Engineer: The target is a carboxymuconolactone decarboxylase-like domain-containing protein: MTRVNIHKIQPAAYDAMFGLEKYLGTTDLGTSLPELIKTRASQINGCAYCIQMHTKAALENGEKAERLFALSAWKESPLFSEQERAVLALTEEMTLITNHGVSDEVYNRVQEHFTEEQIAQIMMVIATINAWNRLAVATHTQ

The starting design is a 63-residue minibinder: GREELERMKATIEAKLKALRAERKALEAAEPTEANQARLKSVIRKILFLQRIKVPVMFMLAEQ

Predicted complex (target, then binder):
């Protein structure tokens, strides 16, 4: 059963989403980190379409499958660098924003590894994937 | 319509395939300053195209 087709009914909304993606295309985060962020947020939000899209993109960029397999349990895995772990912690708190917001501990951890410009870029990647996750899940995008 | 979106998707995918092949070649090449600069440029182009592809994929999936 299909639900509303947002791009057909409200094409301007997709123009705005396209603008966000154009912005993200100008960030200086490399190809690996954004796909880890997007996959992890999509796992938390239960967006199967987004998981499939971003794990495929990660693999095409050279990501190792075993890292993607372990991503949902990244805290218990030695496969992720300190920089990656800081970003994954931020991804979880921003995705589950209603739990406790974003703690000083996690924000400070991100500051240890990234410039202010990079932190803003990381936060925008997280916010944007969360928007896509919500739209896809709510509309049964498959 | 859908045919236009499929053409856009195919164009993006073809460009990504070529850039990923170039990235692989550059990663295997000697890490001269020129090769490192070109590698960085190729990676930025891959990132940009992957992002542009996202809304196209969502438009196709909503169909």
């Amino acid at each position: 059963m299909t639900r509303v087709n947002i791009h057909k009914i409200q094409p301007a909304a997709y123009d705005a989403m396209f603008g966000l993606e154009k912005y993200l295309g100008t960030t200086d985060l490399g190809t690996s980190l954004p796909e880890l962020i997007k996959t992890r947020a999509s796992q938390i939000n239960g967006c199967a379409y987004c998981i499939q899209m971003h794990t495929k993109a990660a693999l095409e960029n050279g990501e190792k499958a075993e890292r993607l397999f372990a991503l949902s349990a990244w805290k218990e895995s030695p496969l992720f660098s300190e920089q990656e772990r800081a970003v994954l912690a931020l991804t979880e708190e921003m995705t589950l924003i209603t739990n406790h917001g974003v703690s000083d501990e996690v924000y400070n951890r991100v500051q240890e590894h990234f410039t202010e410009e990079q932190i803003a870029q990381i936060m925008m990647v997280i916010a944007t994937i969360n928007a896509w996750n919500r739209l896809a899940v709510a509309t049964h995008t498959q | 319509g859908r045919e236009e979106l499929e053409r856009m998707k195919a164009t993006i995918e073809a460009k990504l395939k070529a850039l990923r092949a170039e990235r692989k070649a550059l990663e295997a090449a000697e890490p001269t300053e020129a090769n490192q600069a070109r590698l960085k440029s190729v990676i930025r182009k891959i990132l940009f195209l992957q992002r542009i592809k996202v809304p196209v994929m969502f438009m196709l999936a909503e169909q």

Where do they meet?

Analyst: The binder's second helix lies across a mostly helical site, with target Tyr14, Phe18, Tyr49, Met53 and Trp132 beside charged Glu21, Glu35 and Lys38. Its first helix reaches target Thr31, Glu60 and Asn61. All structures and binding effects here are predicted, and none is measured.

Engineer: The first round is p.Phe58Tyr. Binder Phe58 nestles among target Tyr14, Tyr49, Cys50, Met53, Trp132 and Thr141. What happens?

Analyst: It is predicted to be neutral, so the parent, our running best, stays. Tyrosine keeps those partners except Thr141, suggesting that a similar ring suffices.

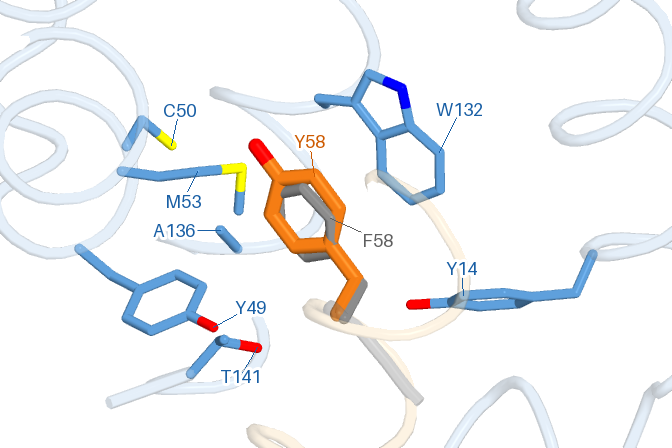
Binder p.Phe58Tyr, old side chain gray and new orange, with target residues including Tyr14, Tyr49 and Trp132 in blue. Only one of the repeated predictions is pictured each time, with dashes for its possible hydrogen bonds; the discussion ignores those that don't recur across predictions.

Engineer: And p.Ala61Leu? This second-helix alanine rests against target Tyr49.

Analyst: That is predicted to be harmful. Leucine adds target Ala136, while binder Phe48 loses target Gly25. The bulk may shift the helix.

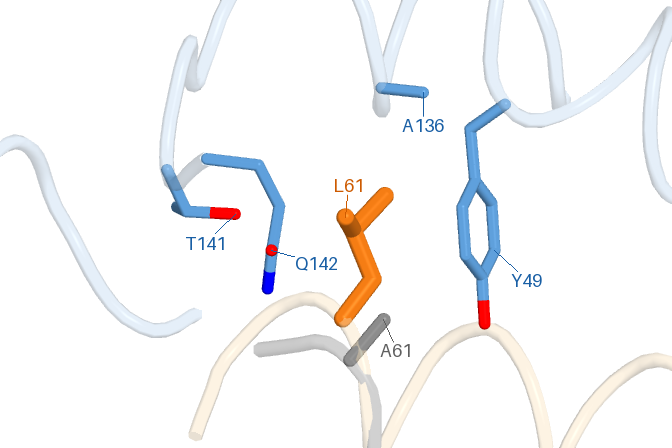
Binder p.Ala61Leu with target Tyr49 and Ala136.

Engineer: In the first helix, Arg23 hydrogen-bonds to target Thr31. What about p.Arg23Ala?

Analyst: The substitution is predicted to be deleterious. Alanine makes no lasting contact, so the missing bond probably matters.

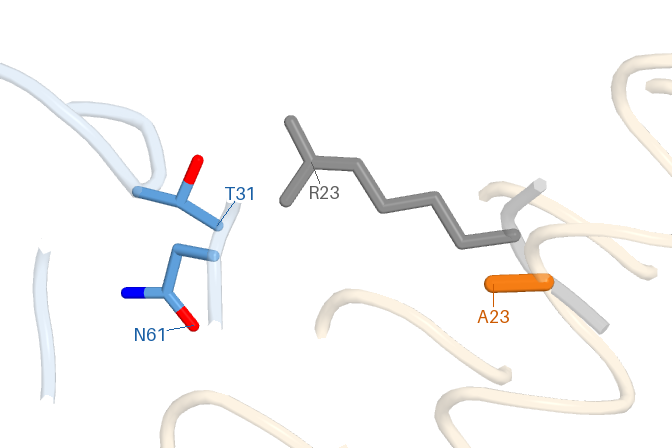
Binder p.Arg23Ala with target Thr31 and Asn61.

Engineer: Leu47, in the second helix, only grazes target Leu24, Gly25, Thr27, Gly30 and Thr31. How does p.Leu47Asn fare?

Analyst: It is predicted to be beneficial and enters the parent. Asparagine hydrogen-bonds to the backbone of target Gly25 and Thr27. Where a helix gives way to a loop, backbone groups often lack partners, which likely suits a short amide better than a hydrocarbon.

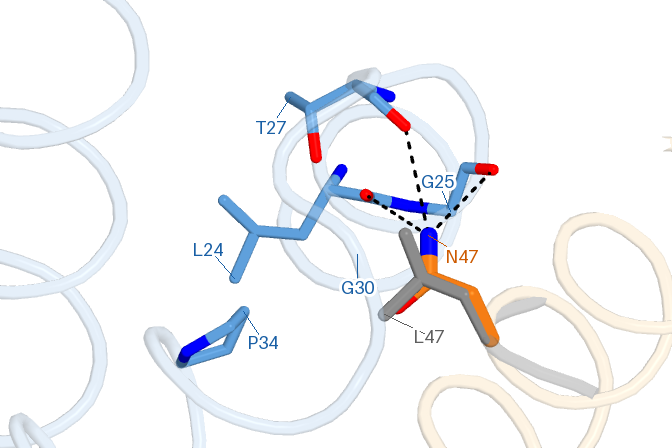
Binder p.Leu47Asn with target Leu24, Gly25 and Thr27.

Engineer: What of p.Pro55Met? This second-helix proline sits against target Phe18, Glu21 and Trp132.

Analyst: Methionine is predicted to be very harmful. It adds target Met17, but binder Asn47 loses its bond to target Gly25, and binder Arg51 its salt bridge to target Glu35. Proline's compact shape may let the helix seat properly.

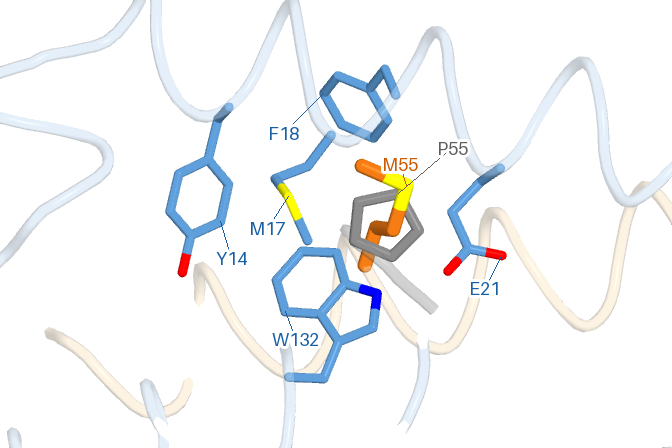
Binder p.Pro55Met with target Met17, Phe18, Glu21 and Trp132.

Engineer: Then p.Asn47Arg, replacing the amide bonded to target Gly25 and Thr27?

Analyst: The effect is predicted to be strongly deleterious. Arginine keeps the target Thr27 bond, pairs with Asp28 and touches Gly30 and Thr31, but gives up Gly25. Binder Arg51 also loses a salt bridge to target Glu21. The new charge pair apparently cannot replace asparagine's fit.

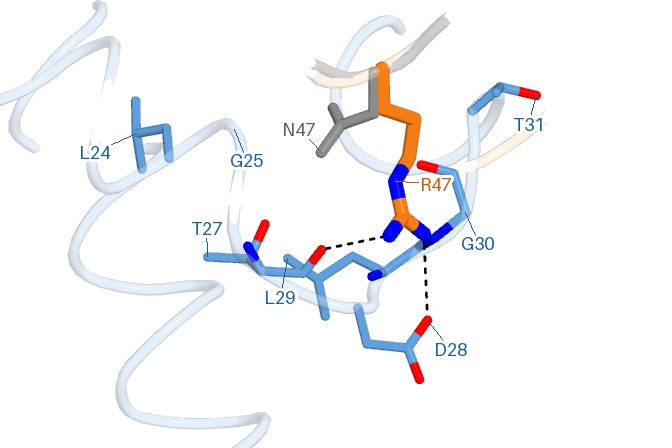
Binder p.Asn47Arg with target Gly25, Thr27 and Asp28.

Engineer: Met59, late in the second helix, leans on target His7 and Tyr14. What does p.Met59His do?

Analyst: It is predicted to be severely harmful. Histidine keeps both partners, yet binder Glu62 loses target Tyr14 packing and an Ile6 backbone bond, and binder Asn47 loses target Gly25. A rigid ring may fit less easily than flexible methionine.

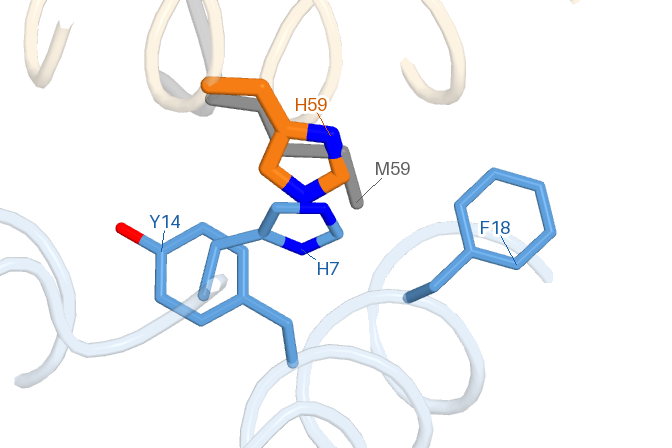
Binder p.Met59His with target His7, Tyr14 and Phe18.

Engineer: First-helix Arg20 forms a salt bridge with target Glu60 and a hydrogen bond with Asn61. And p.Arg20Phe?

Analyst: This one is predicted to be harmless, though the parent keeps arginine. Phenylalanine simply lies against target Glu60, so those polar links seem dispensable.

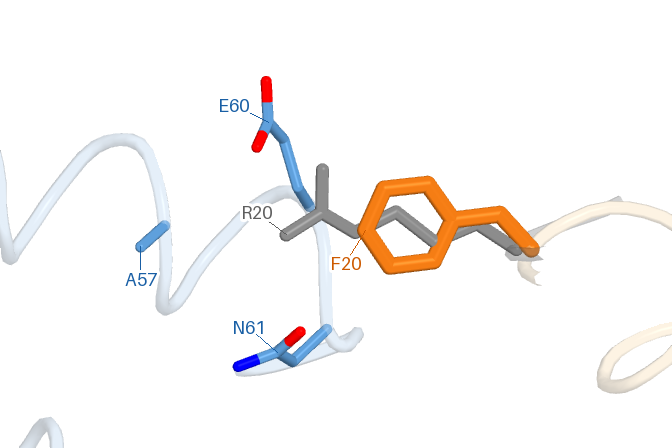
Binder p.Arg20Phe with target Glu60 and Asn61.

Engineer: What about p.Phe58Trp, in the pocket lined by target Tyr14, Tyr49 and Trp132?

Analyst: Tryptophan is predicted to be highly deleterious. The binder cannot be placed reliably, leaving no contacts to interpret. The double ring may be too large.

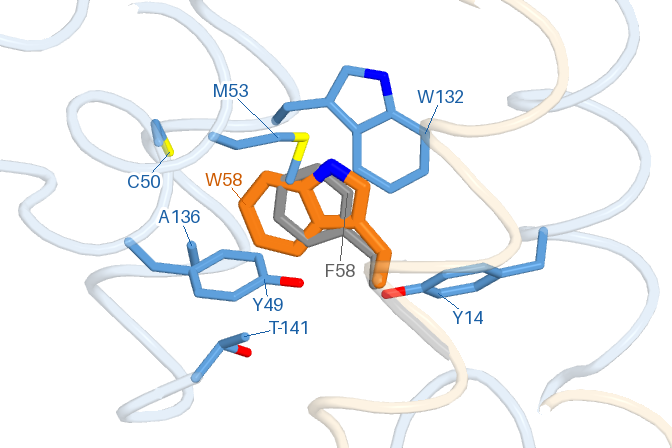
Binder p.Phe58Trp with target Tyr14, Tyr49 and Trp132.

Engineer: Second-helix Met57 touches target Met53, and its backbone hydrogen-bonds to target Tyr49. How is p.Met57Tyr?

Analyst: It is predicted to be harmful. Both interactions persist, so the contacts do not explain the loss.

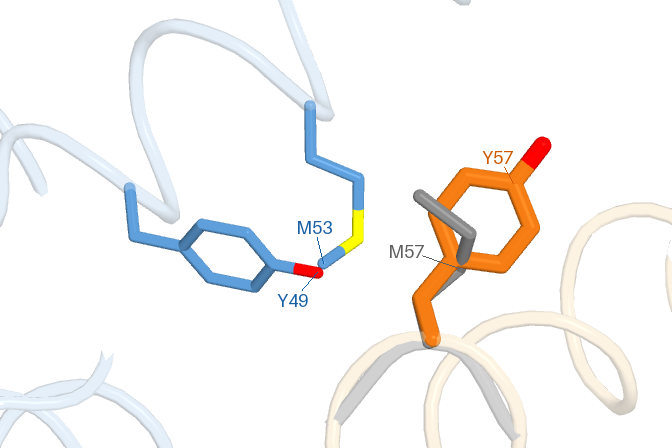
Binder p.Met57Tyr with target Tyr49 and Met53.

Engineer: And p.Leu5Tyr, where the first helix just brushes target His7?

Analyst: The change is predicted to be neutral and is not kept. Tyrosine also only skims target His7. Contacts shift elsewhere, but this position looks peripheral.

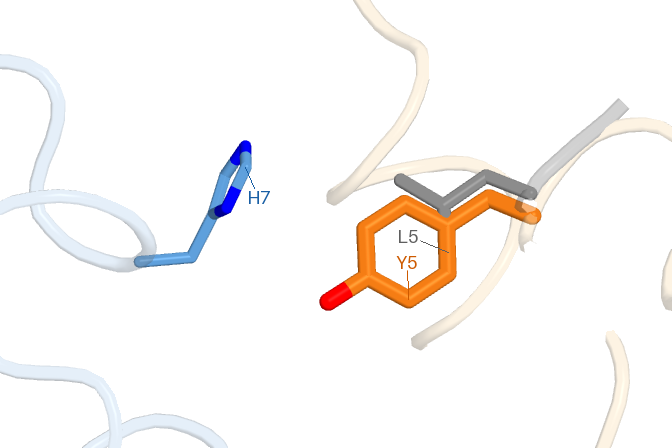
Binder p.Leu5Tyr with target His7.

Engineer: This round puts p.Phe58Tyr on the Asn47 parent, where phenylalanine has its original pocket contacts. What follows?

Analyst: Again it is predicted to be harmless, and the parent stands. Only the target Thr141 contact goes, and the hydroxyl appears to offer no net gain.

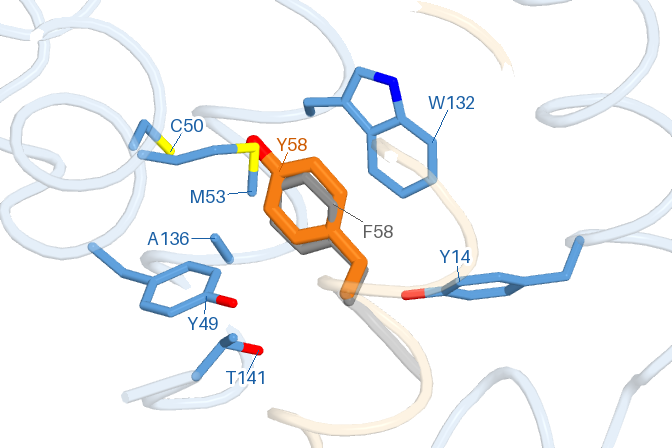
Binder p.Phe58Tyr with target Tyr49, Trp132 and Thr141.

Engineer: What about p.Met59Thr, at the methionine against target His7 and Tyr14?

Analyst: Threonine is predicted to be deleterious. It retains target His7 but loses Tyr14. Taken with histidine, this suggests that both reach and a pliable, nonpolar chain matter.

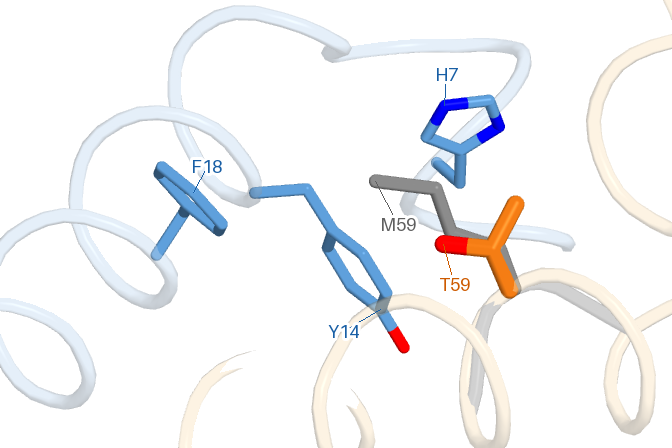
Binder p.Met59Thr with target His7 and Tyr14.

Engineer: And p.Phe58Arg, replacing the ring among target Tyr14, Met53 and Trp132?

Analyst: That is predicted to be very harmful. No dependable bound arrangement emerges, plausibly because burying a charge in this largely nonpolar pocket is costly.

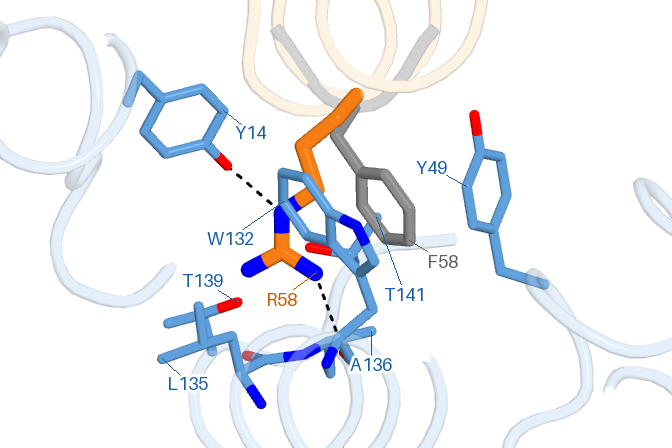
Binder p.Phe58Arg with target Tyr14, Tyr49 and Trp132.

Engineer: How about p.Met57Leu, where methionine meets target Tyr49 and Met53?

Analyst: Leucine is predicted to be neutral, so methionine stays. The backbone bond and packing both survive. Given tyrosine's result, the position may prefer an aliphatic chain.

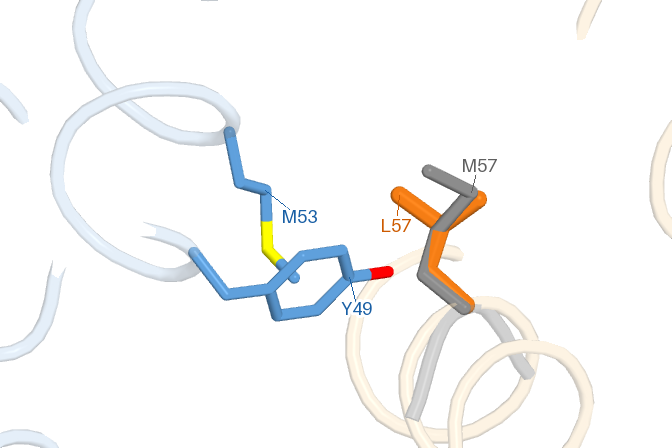
Binder p.Met57Leu with target Tyr49 and Met53.

Engineer: What does p.Phe58Ile do, where the ring contacts target Tyr14, Tyr49 and Trp132?

Analyst: It is predicted to be strongly deleterious. The binder's placement becomes uncertain. Hydrophobicity alone seems insufficient, as a short, branched chain probably cannot fill the space of a flat ring.

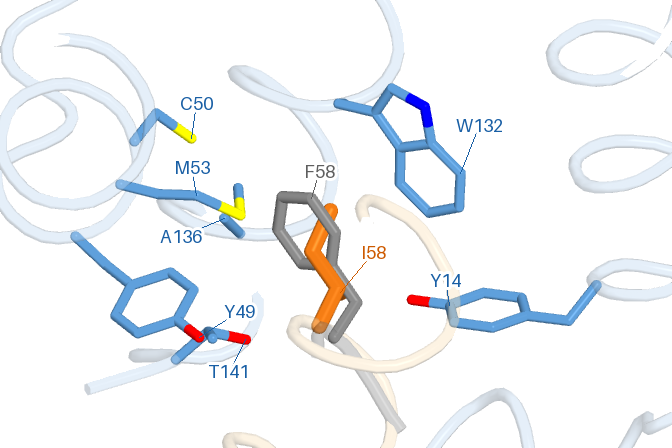
Binder p.Phe58Ile with target Tyr14, Tyr49 and Trp132.

Engineer: And p.Arg23Glu, at the arginine bonded to target Thr31?

Analyst: This reversal is predicted to be harmful. Like alanine, glutamate finds no stable partner. Neither side chain can donate arginine's hydrogen bond, which may explain both results.

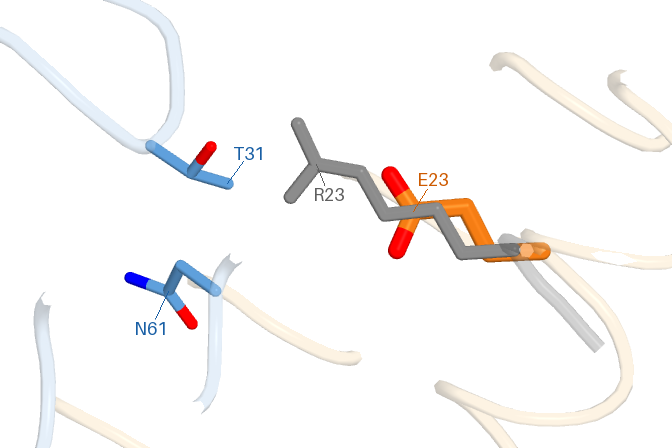
Binder p.Arg23Glu with target Thr31 and Asn61.

Engineer: Second-helix Arg51 lies against target Glu21, Leu24 and Gly25, forms salt bridges with Glu21 and Glu35, and sits near Lys38. What about p.Arg51Glu?

Analyst: It is predicted to be helpful and is carried into the parent. Glutamate keeps the packing and pairs with target Lys38, although it now has a like charge nearby in Glu21. Turning repulsion from the lysine into attraction apparently outweighs that and the lost bridges.

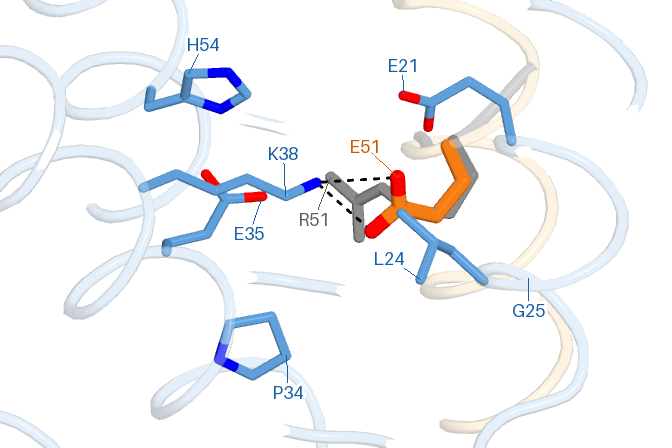
Binder p.Arg51Glu with target Glu21, Glu35 and Lys38.

Engineer: First-helix Met8 has no persistent contact with the target. How does p.Met8Gln fare?

Analyst: The substitution is predicted to be harmless and is not adopted. Glutamine likewise stays clear of the target, probably explaining the indifference.

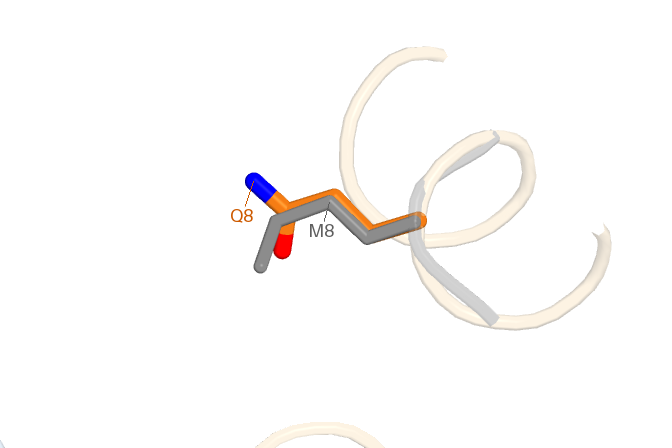
Binder p.Met8Gln, with no target residue near enough to draw.

Engineer: Which design is best overall?

Analyst: The one carrying p.Leu47Asn and p.Arg51Glu, predicted to be far better than the start: GREELERMKATIEAKLKALRAERKALEAAEPTEANQARLKSVIRKINFLQEIKVPVMFMLAEQ

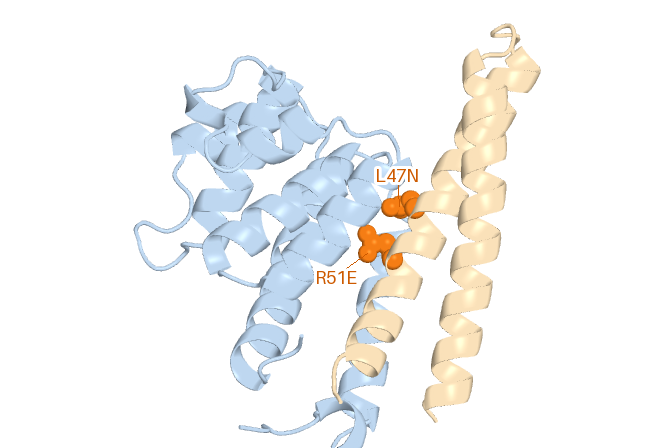
The final complex, target pale blue and binder pale orange, with binder Asn47 and Glu51 as orange spheres.

Engineer: What does this target want from a binder?

Analyst: The predictions favor a closely fitted nonpolar face on the second helix. Binder position 58 needs phenylalanine or tyrosine among target Tyr14, Tyr49 and Trp132. Around it, they favor compact proline at 55, flexible methionine at 59, small alanine at 61, and methionine or leucine at 57.

Beside that face, they favor specific polar partners: binder Asn47 for the backbone of target Gly25 and Thr27, binder Glu51 for target Lys38, and binder Arg23 for target Thr31. Binder positions 5, 8 and 20 each tolerate the one substitution tried.

They disfavor tryptophan, isoleucine or arginine at binder position 58, histidine or threonine at 59, arginine at 47, removal of Arg23, and the bulkier residues tried at 55, 57 and 61. Extra contacts alone are a poor guide, since several larger side chains reach new partners while predicted binding worsens.